# Mutations in a minibinder designed against a Bacteroidota START domain-containing protein

The starting design is an 88-residue helical minibinder, modelled against a START domain-containing protein from Bacteroidota. All structures and binding effects described here are computational predictions, not experimental measurements.

Target sequence: MRLLMLSIVCCFCVTSHAQTWELQKNEGGIKVWTRPSGRAMDDSKVTALIKADMSDVLEALMDPLTYPKWQPKAEKVTILSESSSKTTYHMIVKTPVVADRDVIVEISQKKTSDGYTLPMTSDPDAINEKDGIVRIPIYDGEYRLVQKSSGVEVTLEYSTDPGGNVPGWLLGNAATKEPFEIFTGLKSYLE

Starting binder sequence: SEEDEEFEENFRELLEDIHEYVKKQLRKIKRKRGYSEEEIEELEKELKKEHEEFKAESVELLRASPDKQKAVEITFKRSEELAKKFLQ

The predicted pose of the binder on its target:
């Protein structure tokens, strides 16, 4: 018992700061946390109750062609491959000042006892990079959808790296701002 | 041009976002270190003054630069120096 507790404490001492979620924003029914990732950009977790049917939430999240309608920075989406439970997409992310990014993500659908999980894995080598566009090397995470009496509780937890040379403090702001904007868009789109 | 004016407007908005982020971190760090609200407010006034000078210089750099992305890169480096001054 004590030896196991000491092992857990030692692990926490080595990695505890990197695993602690810190609440950064709680506005409009949307909560955002960040935690250190060991990379330049913090990990993000965002949650909201979406007042919509589960099928509508799934359709919005599992059809990346909808993303330009509700993700403010999503400019163009191309489906690279698709099956009944998996979709791989390429998305161009436009920002007003910094160079545009693109990302390649496989999103999957898995049923759970109380809803769904939608794992996301980046695949940065799936297609060639394009001049003038910075390939996002990491966009890995998972949506968790839980059926509630008044809607669907949607939680997104993810790790990302925007690529290129971006100052670390700017990335810290983006780790809160980007997921908040995505969920603001999702709520507006579905509700 | 309209494209240049739109880029500059977006650039100014980015600089304001940076300012708001640095201001929020300044308050958080200084409160942890036991600064009074009055001391923090004075630091915020100094930060605001330096932000306005930084913004004006950054816009001049953008307008004078044939390579907007190079101007943005230089501006980010200068913003890090400004932030370090207030957040250390």

The binder docks through helices 1 and 3. Its Phe7, Phe11, Leu14 and Val72 gather around Val97 in a target loop, while Asn10 rests against the neighbouring Pro96 and Gln69 hydrogen-bonds to the Val97 backbone. Binder Ile18, Tyr21, Phe76 and Glu80 meet a second patch around target Trp169 and Leu170. Binder Asp17 and Lys28 form salt bridges with target Lys177 and Glu22, respectively.

## 1. Phe11→Met

If Phe11→Met is made, predicted binding is comparable to that of the starting design, which is retained. Flexible, nonpolar methionine takes over the ring's contact with target Val97. Binder Tyr21 loses touch with target Trp169, and binder Phe76 with target Pro167, at no evident cost.

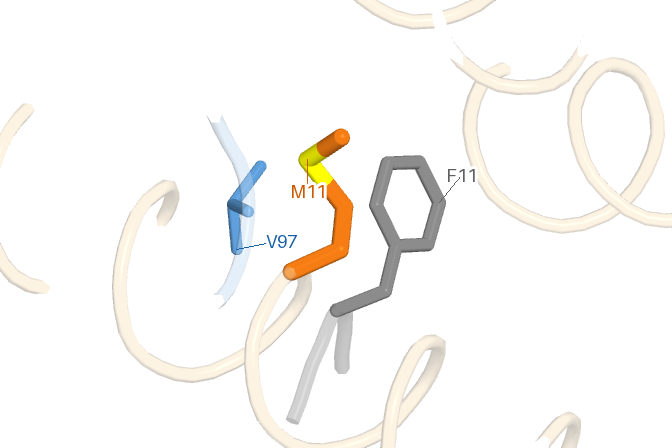
Phe11→Met beside target Val97, with the old side chain gray, the new one orange and target residues blue. Only one of the repeated predictions is pictured each time, with dashes for its possible hydrogen bonds; the discussion ignores those that don't recur across predictions.

## 2. Gln69→Glu + Glu80→Arg

With Gln69→Glu + Glu80→Arg in place, the binder is predicted to underperform the starting design. Gln69 originally hydrogen-bonds to the target's Val97 backbone, and Glu80 lies against target Trp169. Glutamate lacks glutamine's hydrogen-bond donor, and arginine reverses the charge at position 80. Either could matter, but the mutant cannot be placed reliably.

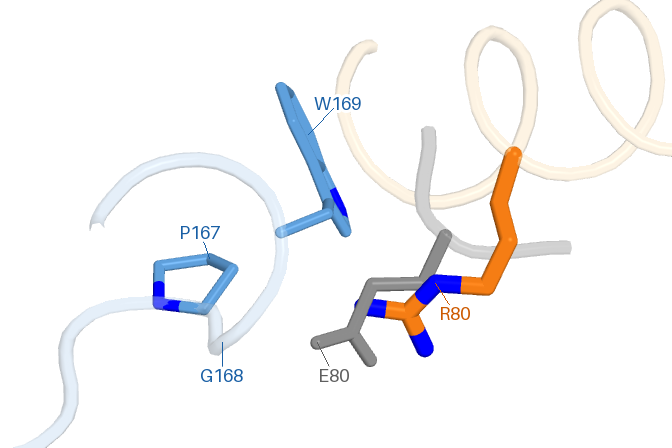
Glu80→Arg near target Pro167, Gly168 and Trp169.

## 3. Asn10→Tyr

For Asn10→Tyr, predicted affinity goes down. The small asparagine sits against target Pro96, whereas the mutant's binding position is uncertain. Aromatic rings often pair well with proline, but there may be too little room here.

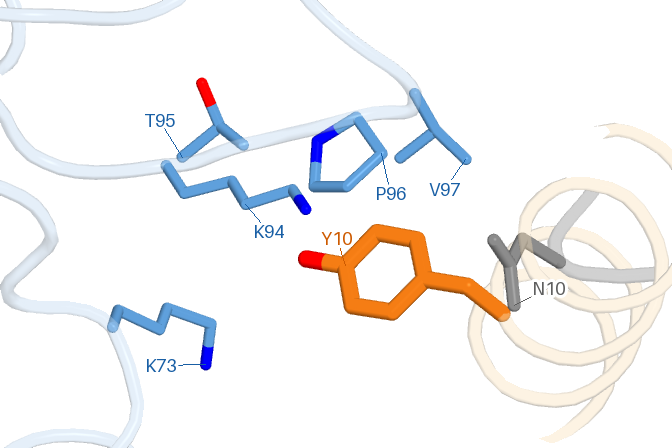
Asn10→Tyr near target Lys94, Thr95, Pro96 and Val97.

## 4. Asn10→Phe

Asn10→Phe seems to diminish computed affinity. Again, no dependable docking emerges to replace asparagine's contact with target Pro96. Since phenylalanine lacks tyrosine's hydroxyl, the bulky ring they share is the likelier difficulty.

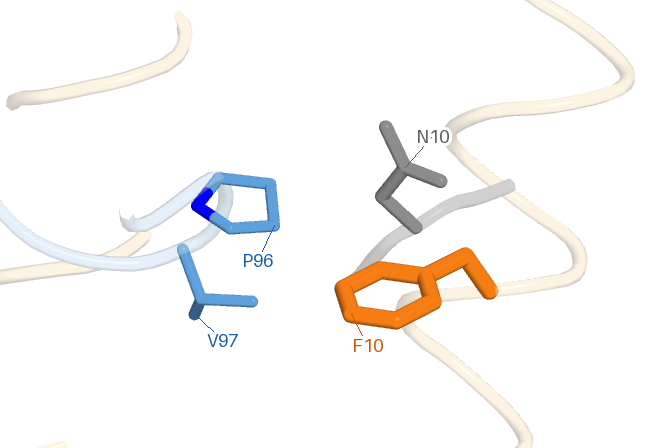
Asn10→Phe beside target Pro96 and Val97.

## 5. Val72→Ala

Put simply, Val72→Ala is expected to make the binder hold the target less tightly. Val72 belongs to the nonpolar cluster around target Val97. Shortening it plausibly leaves a gap, although the mutant complex is too uncertain to show one.

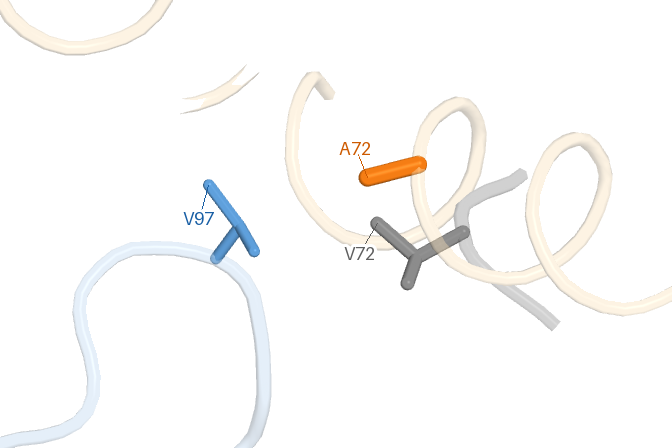
Val72→Ala beside target Val97.

## 6. Phe7→Ser + Glu80→Lys

If Phe7→Ser + Glu80→Lys is introduced, predicted binding is poorer. Serine removes a ring that covers target Val97, while lysine puts a positive charge where glutamate meets target Trp169. The new contacts are unresolved, and the two effects cannot be separated.

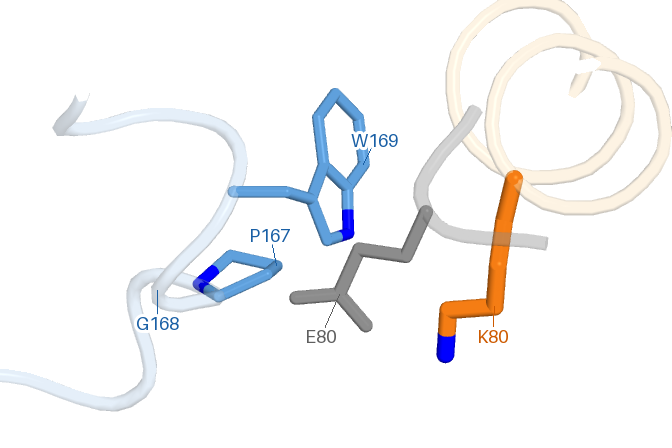
Glu80→Lys near target Pro167, Gly168 and Trp169.

## 7. Phe76→His

With Phe76→His in place, modelled binding falls short of the starting design. Phe76 nestles among target Val98, Pro167 and Leu170. A smaller, more polar ring probably suits these nonpolar neighbours less well, though its placement is uncertain.

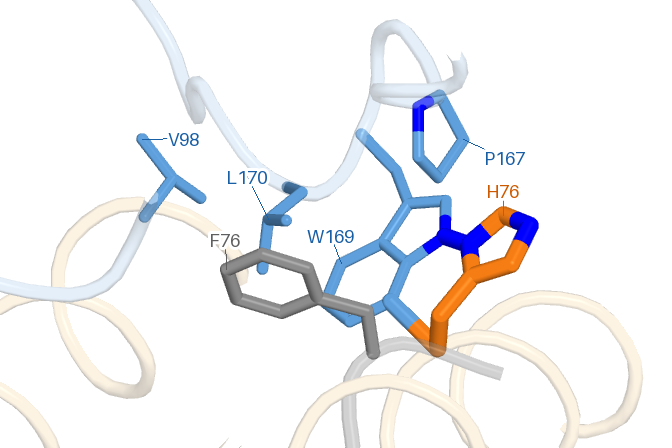
Phe76→His among target Val98, Pro167, Trp169 and Leu170.

## 8. Phe11→Leu

For Phe11→Leu, predicted affinity is level, and the starting design stays. Leucine keeps the contact with target Val97, although the hydrogen bond from binder Gln69 to that residue's backbone disappears. As with methionine, nonpolar bulk seems sufficient without a ring.

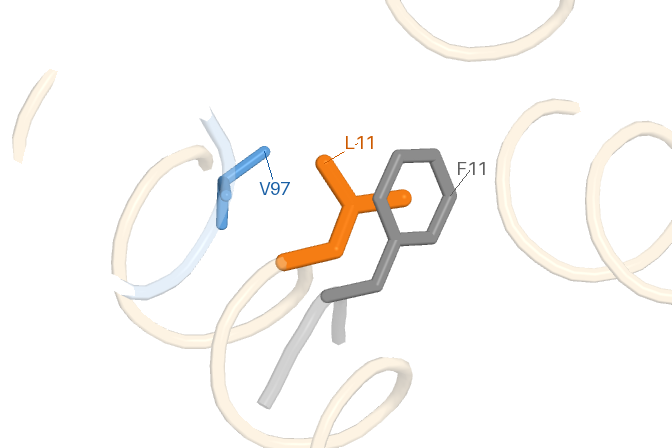
Phe11→Leu beside target Val97.

## 9. Phe76→Trp

Phe76→Trp seems to lower computed affinity. No trustworthy arrangement replaces phenylalanine's contacts with target Val98, Pro167 and Leu170. Together with the histidine result, this suggests a site selective for ring size and polarity.

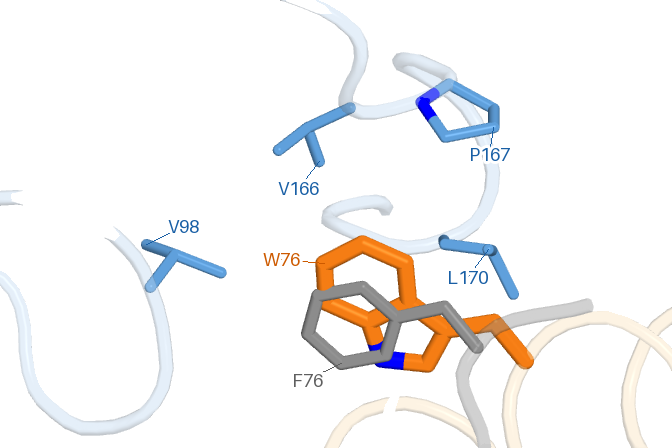
Phe76→Trp among target Val98, Val166, Pro167 and Leu170.

## 10. Glu80→Asp

In short, Glu80→Asp is predicted to leave the binder holding on much as before. The shorter acid still touches target Trp169 and now also hydrogen-bonds to it. The added bond brings no clear advantage, so the mutation is not kept.

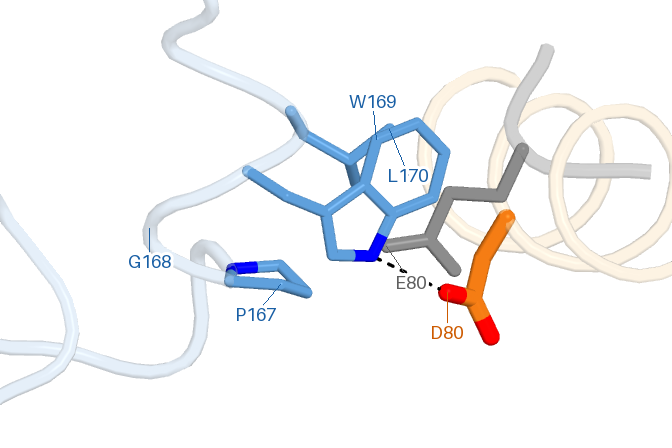
Glu80→Asp near target Pro167, Gly168, Trp169 and Leu170.

## 11. Tyr21→Phe + Phe76→Tyr

If Tyr21→Phe + Phe76→Tyr is made, predicted binding is weaker. One hydroxyl leaves the ring lying against target Trp169, Gly172 and Asn173, and another joins the ring among target Val98, Pro167 and Leu170. Burying the latter could be costly, but the docking is unreliable and neither mutation is tested alone.

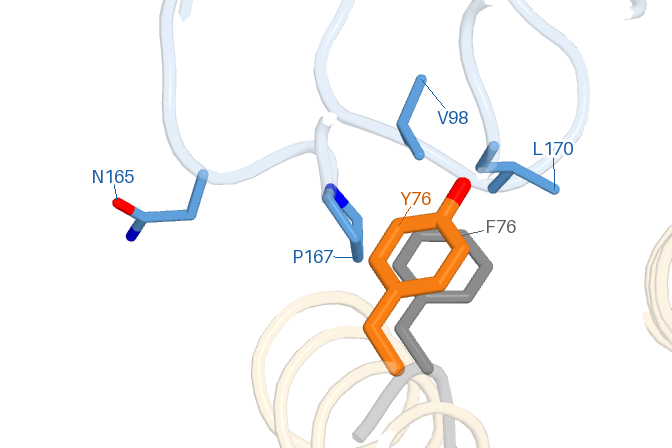
Phe76→Tyr near target Val98, Asn165, Pro167 and Leu170.

## 12. Phe11→Tyr

With Phe11→Tyr in place, the binder is predicted to match the starting design, which remains the best design so far. Tyrosine meets target Val97 just as phenylalanine does. Position 11 thus appears to accept varied large, mostly nonpolar side chains.

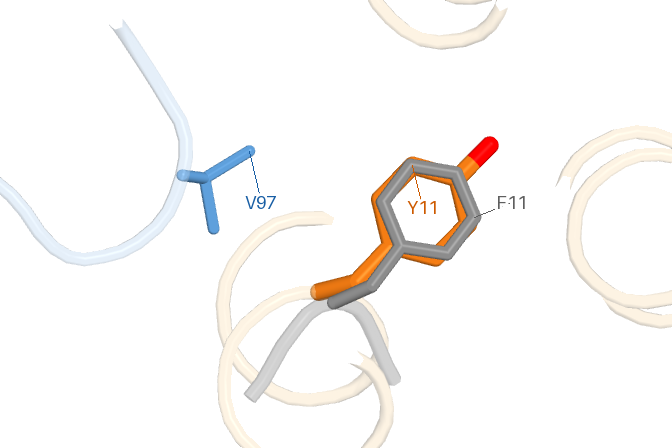
Phe11→Tyr beside target Val97.

## 13. Asn10→Asp + Tyr21→Thr

For Asn10→Asp + Tyr21→Thr, predicted affinity goes up, making this mutant the best design so far. Aspartate, similar in size to asparagine, stays against target Pro96. Thr21 gives up tyrosine's contact with target Trp169, keeps Gly172, touches Leu170 and hydrogen-bonds to the Asn173 backbone.

Elsewhere, binder Ile18 reaches target Leu171. Binder Glu80 hydrogen-bonds to target Trp169 and touches Leu170, which binder Phe76 leaves. The smaller threonine may let this patch settle more snugly, but credit belongs to the pair, and both are carried forward.

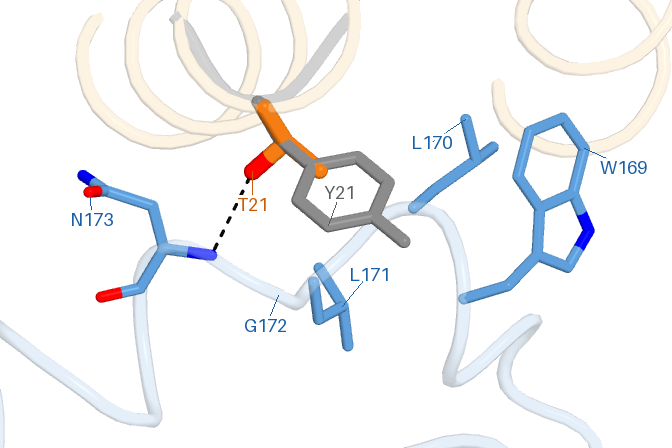
Tyr21→Thr near target Trp169 through Asn173, with the old binder laid onto the new pose.

## 14. Asp10→Phe + Phe76→Trp

Asp10→Phe + Phe76→Trp seems to reduce computed affinity sharply relative to the best design so far. Larger side chains replace those touching target Pro96 (position 10) and target Val98 and Pro167 (position 76), and the binder's placement becomes uncertain. Each of these residues also fares worse alone in the starting design, so both plausibly contribute.

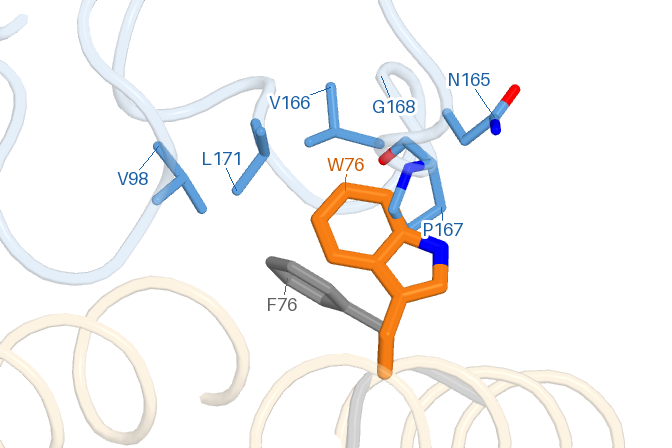
Phe76→Trp near target Val98, Val166, Pro167 and Leu171, with the mutant laid onto the earlier design's pose.

## 15. Phe7→Tyr + Leu14→Ile

Put simply, Phe7→Tyr + Leu14→Ile is expected to loosen binding. Both positions still touch target Val97, and Tyr7 adds a hydrogen bond to its backbone. However, binder Thr21 loses target Leu170 and its bond to the Asn173 backbone. Binder Ile18 shifts from target Leu171 to Trp169, which binder Val22 also reaches. This rearrangement may outweigh the new bond, though which mutation drives it is unknown.

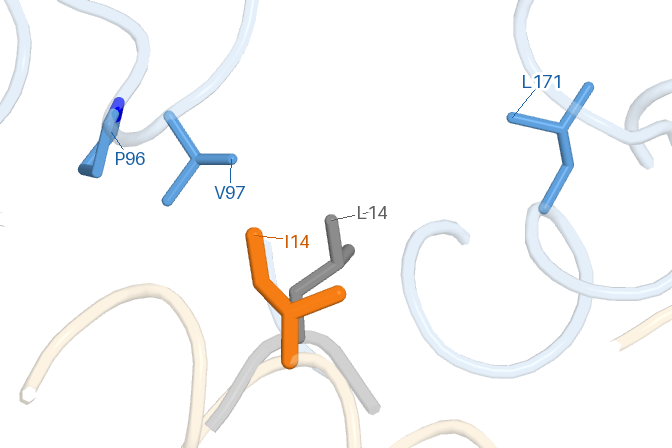
Leu14→Ile near target Pro96, Val97 and Leu171.

## 16. Glu20→Asp + Glu73→Gln

If Glu20→Asp + Glu73→Gln is introduced, predicted binding is comparable, and the best design so far stands. Either acid at position 20 only grazes target Asn173. Position 73 goes from having no consistent partner to brushing target Asn165. Both seem too peripheral for conservative changes to matter.

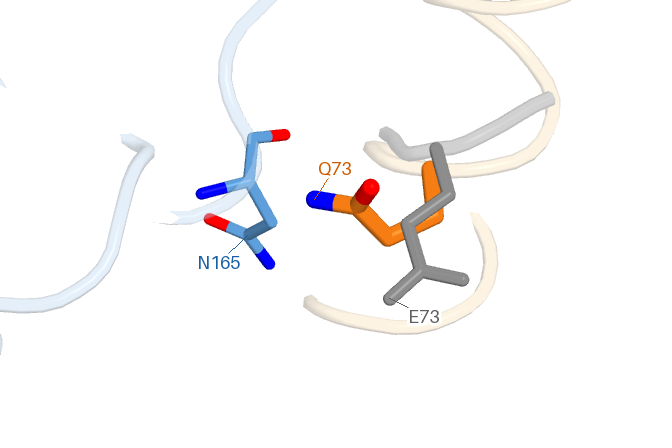
Glu73→Gln near target Asn165.

## 17. Ile18→Phe

With Ile18→Phe in place, the binder is predicted to outbind the best design so far by a wide margin, and the mutation is kept. Isoleucine touches target Leu170 and Leu171, whereas phenylalanine lies against target Trp169, plausibly giving its broad indole ring a better-matched partner.

The binder also shifts: Leu14 reaches target Trp169, Gln69 meets target Ala99, and Phe76 leaves target Val98. Binder Thr21 releases target Leu170 and now hydrogen-bonds to the side chain of Asn173 instead of its backbone. The gain follows from one mutation but may reflect this whole resettling.

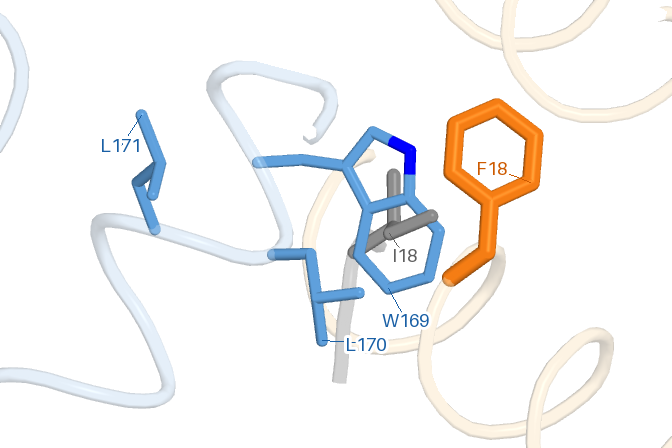
Ile18→Phe beside target Trp169, Leu170 and Leu171.

## 18. Glu80→Ile

For Glu80→Ile, predicted affinity drops steeply, and the mutation is discarded. Both side chains touch target Pro167. Binder Phe76 gains target Val98 and Trp169, while binder Gln69 loses target Ala99. These contacts do not explain so large a drop, though position 80 may prefer an acid.

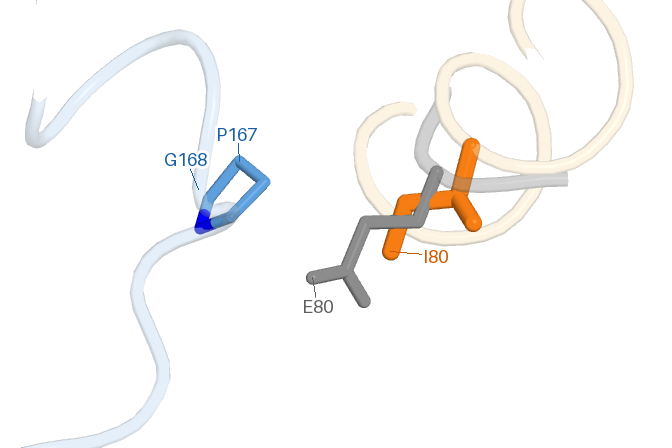
Glu80→Ile beside target Pro167 and Gly168.

## The final design and what this target favors

The best design overall carries Asn10→Asp + Ile18→Phe + Tyr21→Thr. It is predicted to bind far better than the starting design, with a confidently modelled interface.

Final binder sequence: SEEDEEFEEDFRELLEDFHETVKKQLRKIKRKRGYSEEEIEELEKELKKEHEEFKAESVELLRASPDKQKAVEITFKRSEELAKKFLQ

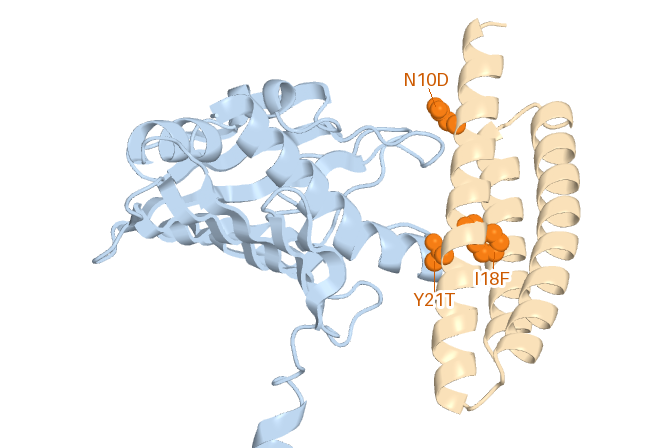
The final complex, with the target pale blue, the binder pale orange and side chains that differ from the start as orange spheres.

The predictions favor nonpolar cover for two exposed target residues. Val97 is enclosed by binder Phe7, Phe11, Leu14 and Val72, with Gln69 hydrogen-bonding to its backbone. Of these, position 11 also accepts methionine, leucine or tyrosine. Target Trp169 is best served by phenylalanine at binder position 18, supported by Leu14 and a hydrogen bond from Ser79.

Around these anchors, the models favor phenylalanine at binder position 76 against target Pro167 and Leu170, and an acid at position 80. They also favor a small polar residue at position 10 beside target Pro96 and threonine at position 21 beside target Asn173, although Asp10 and Thr21 are supported only as a pair.

The predictions argue against aromatic rings at position 10, alanine at 72, histidine or tryptophan at 76, and isoleucine at 80. Positive charge at 80 and tyrosine at 76 are also suspect, but appear only alongside other mutations. An extra hydrogen bond does not by itself ensure better predicted binding.